# Fitting a nanobody to a β-sheet on holo-[acyl-carrier-protein] synthase

An exposed β-sheet poses a mixed chemical problem: a binder has to cover greasy side chains while satisfying the polar groups beside them, which would otherwise bond to water. The site studied here, on holo-[acyl-carrier-protein] synthase, consisted mostly of such strands. All structures and outcomes below came from computation, and none was measured at the bench.

Target sequence: MIIGIGNDIIEIERIEKAISKEGFKNKIYTQKELENIQKRGNRTETYAGIFSAKEAISKAIGTGVREFSLTDLEILNDDLGKPYVVVSEKLDKILRNKKENYQIEISISHSRKYATAMAIIL

Starting nanobody, the first running best: EVQLVESGGGLVQPGGSLTLSCAASGFIDSLHMDAWYRQAPGKKRELVAAILYNGNAAYMDSVKGRFTISRDNAKNSVYLQMNSLRAEDTAVYYCARTNVYRPGQFSWGQGTLVTVSS

Structure prediction before any mutation:
Amino acid sequence: MIIGIGNDIIEIERIEKAISKEGFKNKIYTQKELENIQKRGNRTETYAGIFSAKEAISKAIGTGVREFSLTDLEILNDDLGKPYVVVSEKLDKILRNKKENYQIEISISHSRKYATAMAIIL
Amino acid sequence: EVQLVESGGGLVQPGGSLTLSCAASGFIDSLHMDAWYRQAPGKKRELVAAILYNGNAAYMDSVKGRFTISRDNAKNSVYLQMNSLRAEDTAVYYCARTNVYRPGQFSWGQGTLVTVSS
């Protein structure tokens, strides 16, 4: 059974340094996320917010699911700017095997120095 | 830092309703998540419902459609409306809060007992 709450906080400066390293972006972000970040001004806090959301979701999933990567989670925005989660087909199958009708809810915020996120899976 | 106090528990018949309240005092940060947990005798504490600071809420399967979590920011209070109560809902209910600046750190109330019995 996959039920949990997760939260995460990360310094935006640490993300700034990490995204300058070769290969980091492709390990963490999907192609669609990278395209959306570019369209939104390529701001570091957007990278940090998405990273923090994926960490919060991973914590909410817990240690019972170990066979996924952060690119199996895709953080998008609806027409009102509200973030939501798209789960890869692979991870969705794993999660449904543990709970058929799981629900993931997230929230993301940032300040000048920090990005934060919270996640619920029920 | 933040103090949480639950109220509204009691004895109710199957099919009845109760509203639990959780009053927060002390340090109040607007970026917080609130949750209701419950623990029946001899069982693990389980997450019942949670509400994020953006208002998104989620519920365990067995209470979905019967329970509603809500928040009144003006009163610094969180509520759990419980309808169509069943014997298996009998437990001590706990309010919990965490904020974005202290990941993994929850403040807990003392709990309020809900008994569903004929």

## 1. Val100→Phe and Gly104→Leu

In the binder's CDR3 loop, Val100 rested against target Thr116 and Met118, while Gly104 grazed target Asn7. Together, the replacements compromised the predicted affinity.

Phe100 added contacts with target Asn7, Asp8 and Ile9, and Leu104 reached target Ile5, but the binder's CDR2 loop lost hydrogen bonds to target Ser109 and Lys82. The extra bulk may have shifted the binder.

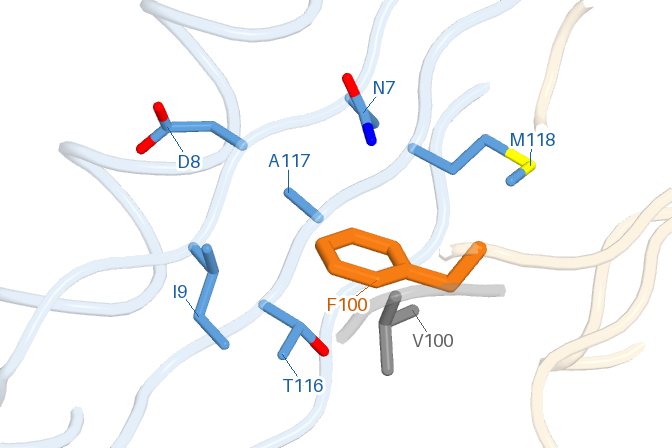
Val100→Phe, with the old side chain gray, the new one orange, and target residues including Asn7, Ile9 and Met118 blue. Throughout, dashed lines are the polar contacts of just the one model drawn; the text goes by what most predictions agree on, which may be fewer bonds.

## 2. Ala58→Gly

Ala58 in CDR2 lay against target Ile120 and Leu122. The glycine variant was likely a poorer binder than the running best.

Gly58 scarcely reached either residue. Removing the methyl group probably left a hydrophobic gap and may have loosened the backbone.

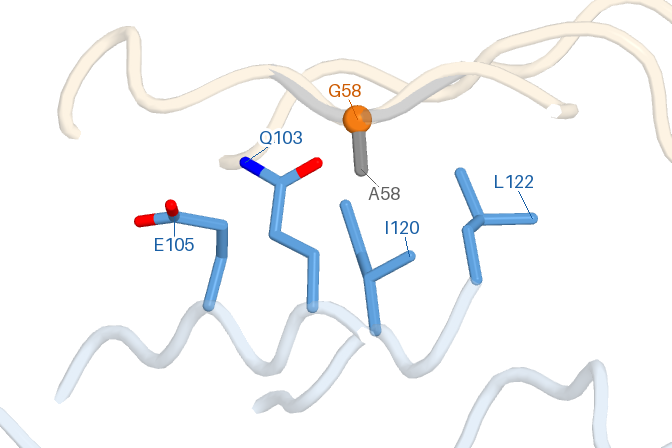
Ala58→Gly beside target Ile120 and Leu122.

## 3. Met33→Ile

Met33 in CDR1 contacted target Ile5 and Met118. With the replacement applied, predicted binding was maintained.

Ile33 kept both contacts, suggesting that either hydrophobic side chain could serve, although binder Tyr53 lost its hydrogen bond to target Ser109. Met33 was retained.

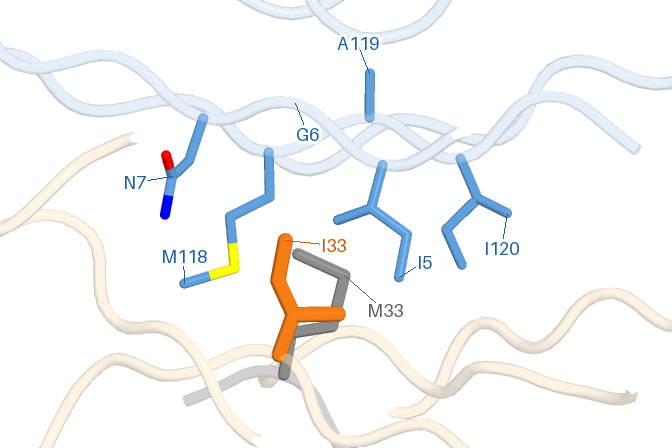
Met33→Ile beside target Ile5 and Met118.

## 4. Leu31→Ile

Leu31 in CDR1 only brushed target Ser109 and Met118. The isoleucine form was predicted to grip the target more tightly and became the running best.

Ile31 remained in light contact, now also with target Thr116. Binder Tyr53 and Val100 lost their packing against target Met118, and Tyr53 its hydrogen bond to target Ser109. These contacts did not explain the gain.

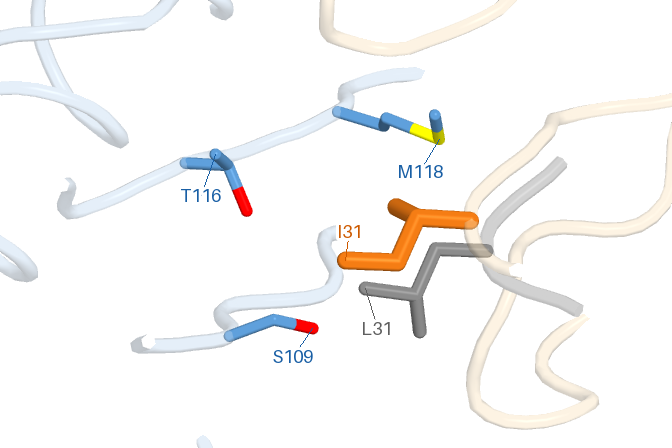
Leu31→Ile beside target Ser109, Thr116 and Met118.

## 5. Ala58→Phe and Arg102→Ser

Binder Ala58 sat against target Ile120 and Leu122, while Arg102 in CDR3 hardly met target Asn7. In the model, this variant performed far worse than the running best.

No reliable binding arrangement emerged. A phenyl ring may have been too large for alanine's space, though neither replacement was tried alone.

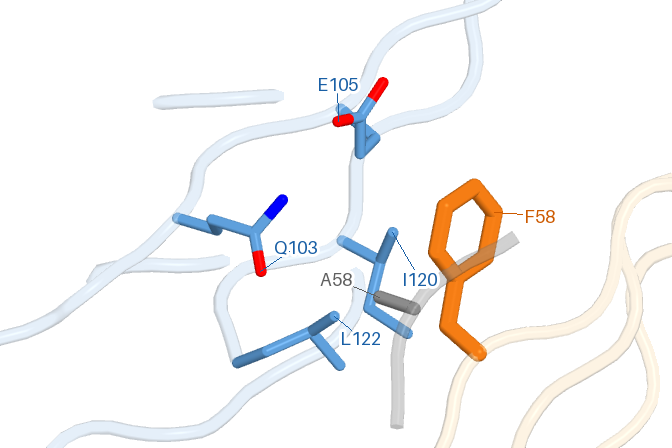
Ala58→Phe with target Gln103, Glu105, Ile120 and Leu122.

## 6. Pro103→Ala

Pro103 in CDR3 leaned on target Asn7 and Ile9. Introducing alanine lowered the computed affinity.

Ala103 only skimmed Asn7, and binder Gly104 lost its backbone hydrogen bond to that residue. In this setting, the proline ring probably supplied packing and held the neighbouring backbone in place.

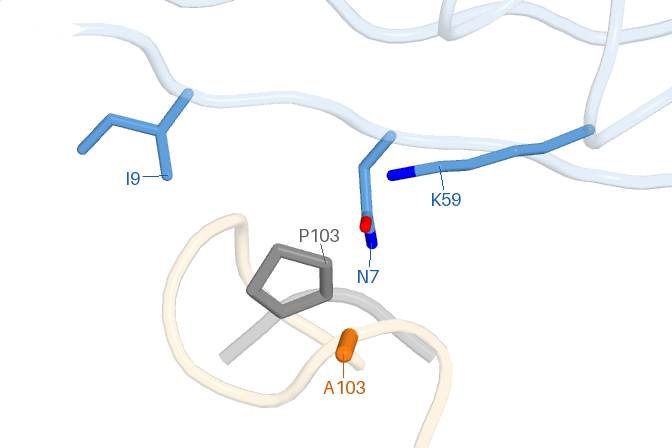
Pro103→Ala with target Asn7, Ile9 and Lys59.

## 7. Ala58→Phe and Asn99→Phe

Binder Ala58 touched target Ile120 and Leu122, and the backbone of Asn99 in CDR3 hydrogen-bonded to target Asn7. The pair was predicted to make a far poorer binder than the running best.

The complex could not be modelled with confidence. A second such result with Phe58 strengthened the suspicion of crowding there, without isolating it.

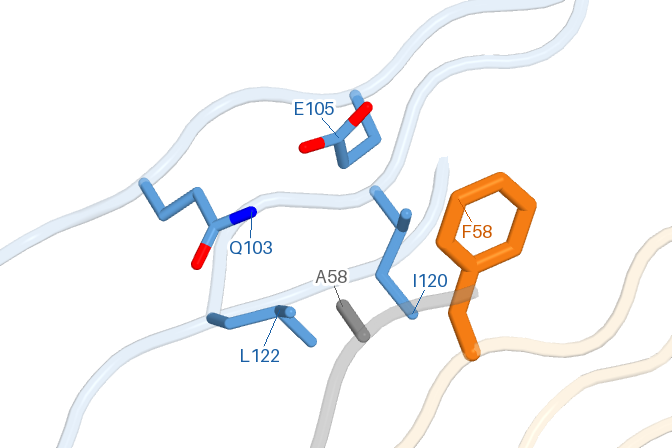
Ala58→Phe near target Ile120 and Leu122.

## 8. Asn56→Arg

Asn56 in CDR2 hydrogen-bonded to target Lys82, Glu105 and the backbone of Ile106. With arginine in place, binding was expected to stay about the same.

Arg56 formed salt bridges with target Asp78 and Glu105, lay against Lys82 and bonded to the Pro83 backbone. The cost of desolvating and ordering a long charged side chain may have offset these gains. Asn56 stayed in the running best.

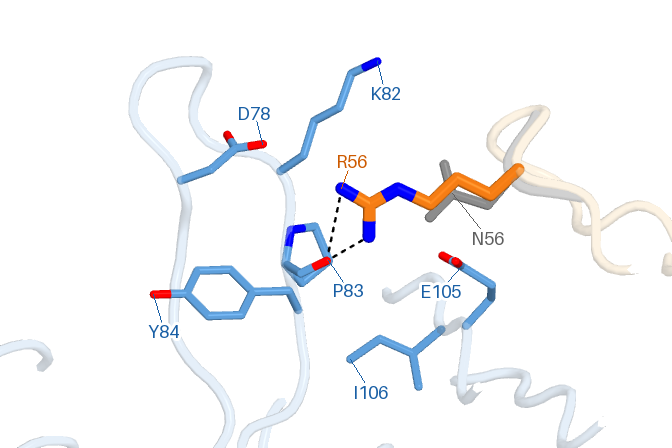
Asn56→Arg among target Asp78, Lys82, Pro83 and Glu105.

## 9. Leu52→Asp

Leu52 in CDR2 nestled among target Glu105, Ile106, Ser107, Met118 and Ile120. The aspartate form was predicted to grip far less tightly.

Asp52 exchanged all that packing for a hydrogen bond to Ser107. Placing a carboxylate beside hydrophobic side chains and the acidic Glu105 was probably costly.

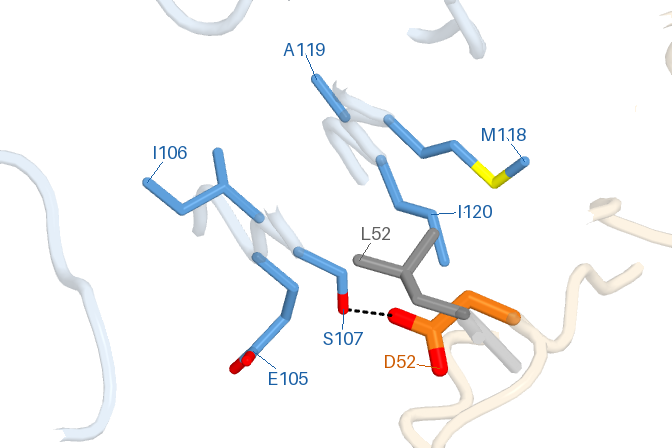
Leu52→Asp among target Glu105, Ser107, Met118 and Ile120.

## 10. Met33→Val and Leu52→Tyr

Binder Met33 covered target Ile5 and Met118, while binder Leu52 spanned the strands carrying target Ser107 and Ile120. The variant's computed performance fell far below that of the running best.

Its placement on the target was uncertain. Tyrosine may have overfilled its space, or valine underfilled its own, but the effects could not be separated.

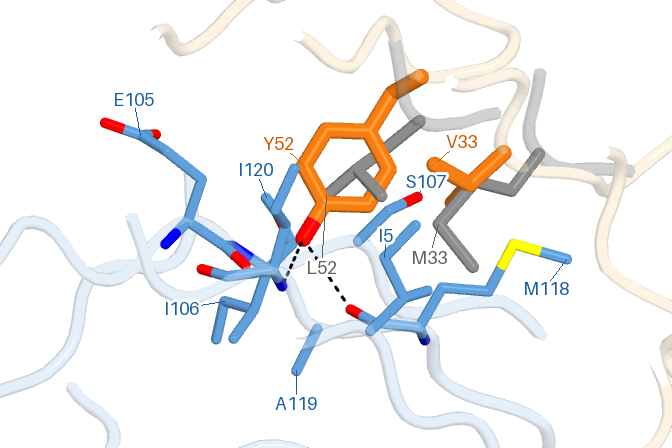
Leu52→Tyr and Met33→Val with target Ile5, Ser107, Met118 and Ile120.

## 11. Ala50→Val and Ala58→Thr

Both CDR2 alanines touched target Ile120, and Ala58 also met target Leu122. Together, the replacements severely compromised the predicted affinity.

The model offered no trustworthy contacts. Valine and threonine both branch close to the backbone, so either might have prevented a close approach to Ile120.

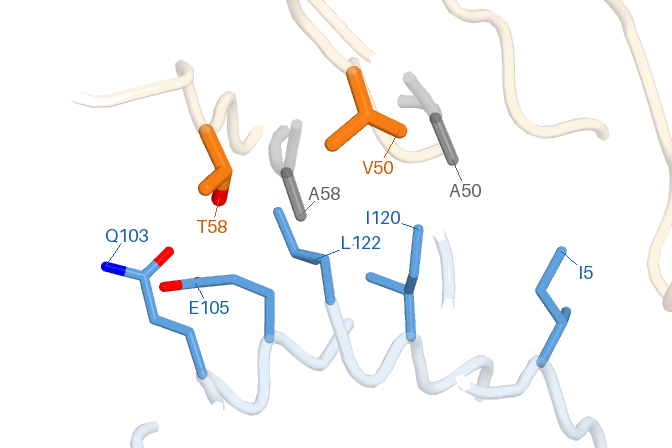
Ala58→Thr and Ala50→Val with target Ile5, Ile120 and Leu122.

## 12. Ala50→Glu and Arg102→Asn

Binder Ala50 abutted target Ile120, while binder Arg102 grazed target Asn7. This variant was likely a far poorer binder than the running best.

No dependable complex was found. A larger, charged residue facing isoleucine was a plausible cause, although the loss of Arg102 could not be excluded.

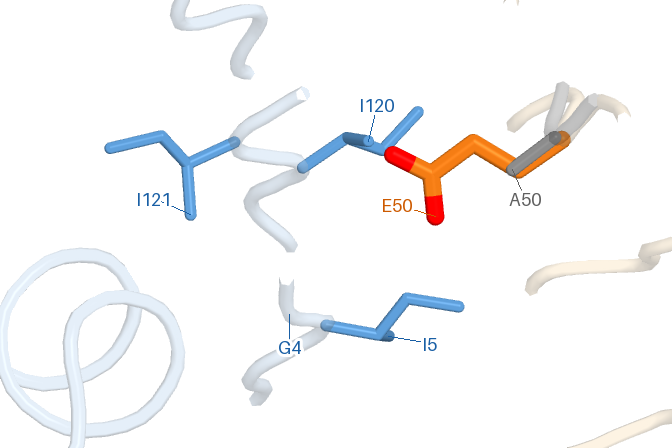
Ala50→Glu near target Ile5 and Ile120, with the variant laid onto the earlier design's pose.

## 13. Asn99→Phe and Pro103→His

In CDR3, the Asn99 backbone bonded to target Asn7, and Pro103 contacted target Asn7 and Ile9. With both replacements applied, modelled binding was reduced.

Phe99 kept the backbone bond, but His103 made little contact. Binder Gly104 lost its bond to Asn7, and binder Tyr101 its packing against Ile9. The resemblance to variant 6 suggested that losing proline contributed.

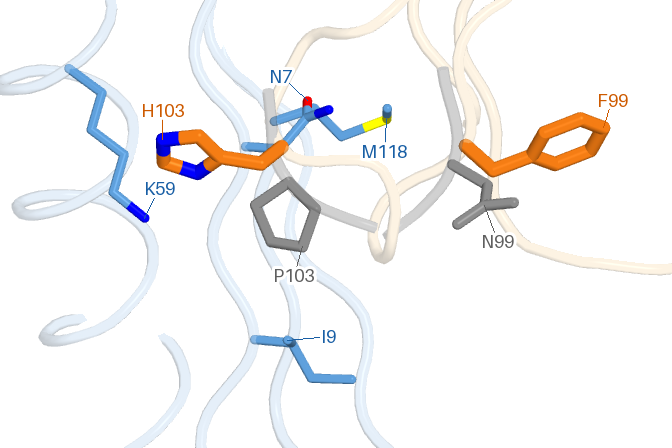
Pro103→His and Asn99→Phe with target Asn7, Ile9 and Met118.

## 14. Tyr53→Asn and Asn56→Arg

In CDR2, Tyr53 now only brushed target Ser107, Ser109 and Met118, while Asn56 bonded to target Lys82, Glu105 and Ile106. This form was predicted to grip more tightly, and both replacements were carried forward.

Asn53 settled against target Met118, while Arg56 lay along target Lys82 and bonded to the Pro83 backbone. Binder Ile31 and Thr98 gained packing against target Met118 and Asn7, respectively. Since Arg56 alone had been neutral, the smaller Asn53 probably allowed a closer fit, by itself or together with the arginine.

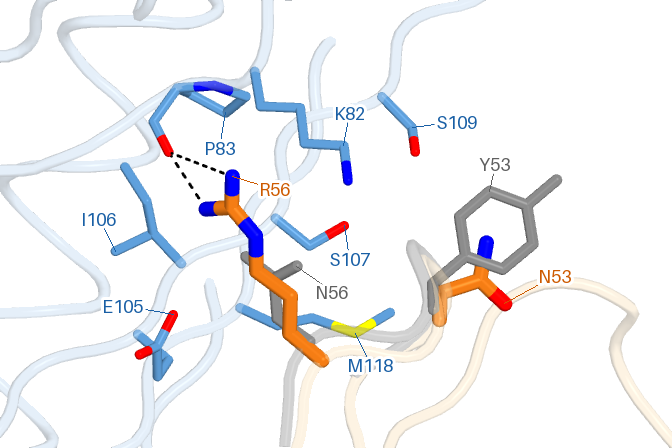
Asn56→Arg and Tyr53→Asn with target Lys82, Pro83, Ser107 and Met118.

## 15. Thr98→Asp and Pro103→Ala

In CDR3, Thr98 touched target Asn7, and Pro103 lay across target Asn7, Asp8 and Ile9. In the model, the variant performed worse than the running best.

Asp98 hydrogen-bonded to Asn7, but the backbones of binder Asn99 and Gly104 ceased to, and Ala103 made only faint contact. The new bond apparently did not repay those losses.

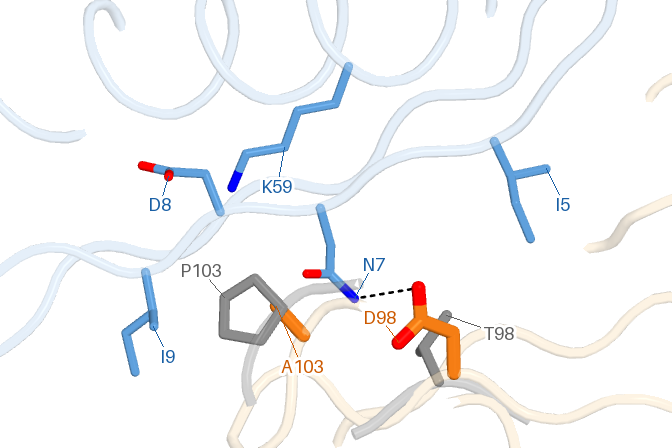
Pro103→Ala and Thr98→Asp with target Asn7, Asp8 and Ile9.

## 16. Ala35→Phe and Pro103→Ala

Ala35 in CDR1 scarcely reached target Ile5, while binder Pro103 covered target Asn7, Asp8 and Ile9. Together, the replacements improved the predicted affinity, and both were kept.

Phe35 pressed against Ile5, while Ala103 only grazed Asn7. Binder Ile31 gained contacts with target Ser107, Ile108 and Ala117, as binder Met33 and Leu47 gave up some packing. Because Ala103 alone had been unfavourable earlier, the phenyl ring probably drove the gain by filling spare room and reseating the binder.

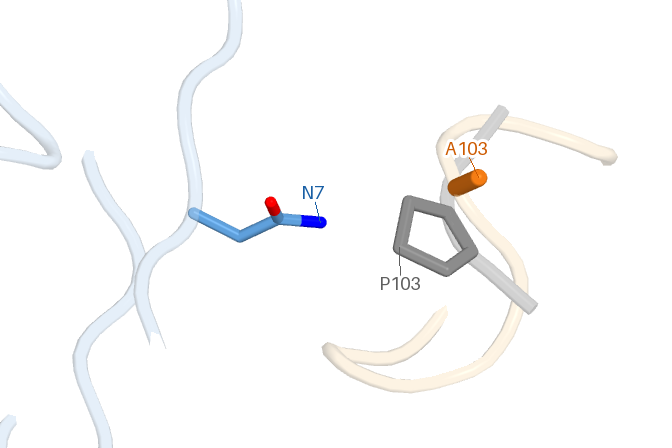
Pro103→Ala beside target Asn7, with the old binder laid onto the new pose.

## What this target wants from a binder

Variant 16 was the overall best, predicted to bind far better than the starting nanobody. It carried Leu31→Ile, Ala35→Phe, Tyr53→Asn, Asn56→Arg and Pro103→Ala.

Final sequence: EVQLVESGGGLVQPGGSLTLSCAASGFIDSIHMDFWYRQAPGKKRELVAAILNNGRAAYMDSVKGRFTISRDNAKNSVYLQMNSLRAEDTAVYYCARTNVYRAGQFSWGQGTLVTVSS

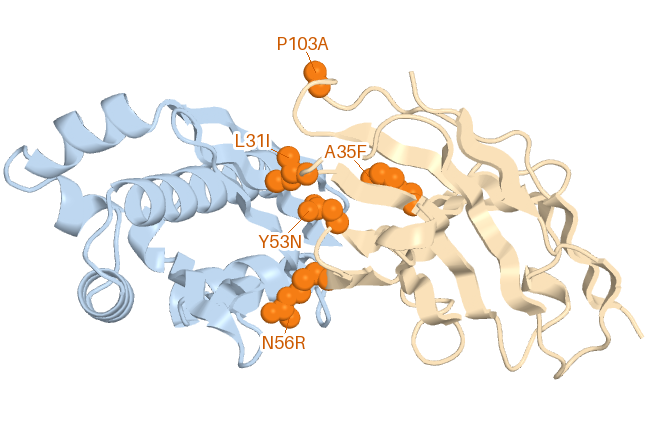
The final complex, with the target pale blue, the binder pale orange and side chains that differ from the start as orange spheres.

The predictions favoured a hydrophobic centre, with binder Ile31, Met33, Phe35, Leu52, Val100 and Phe106 covering the patch formed by target Ile5, Met118 and Ile120. Isoleucine also served at position 33. Size depended on location: an aromatic ring suited position 35, whereas every variant that replaced Ala50 or Ala58 fared worse.

Around that centre, they favoured polar partners. In the final model, binder Asn53 bonded to target Ser107, binder Asn54 to the target backbone, and the CDR3 backbone to target Asn7. Binder Arg56 paired with target Asp78 and Glu105, and binder Asp61 with target Lys99.

The changes to avoid in the binder were a negative charge at position 52, glycine at 58, probably anything larger than alanine at 50 or 58, and removal of Pro103 without a compensating gain elsewhere.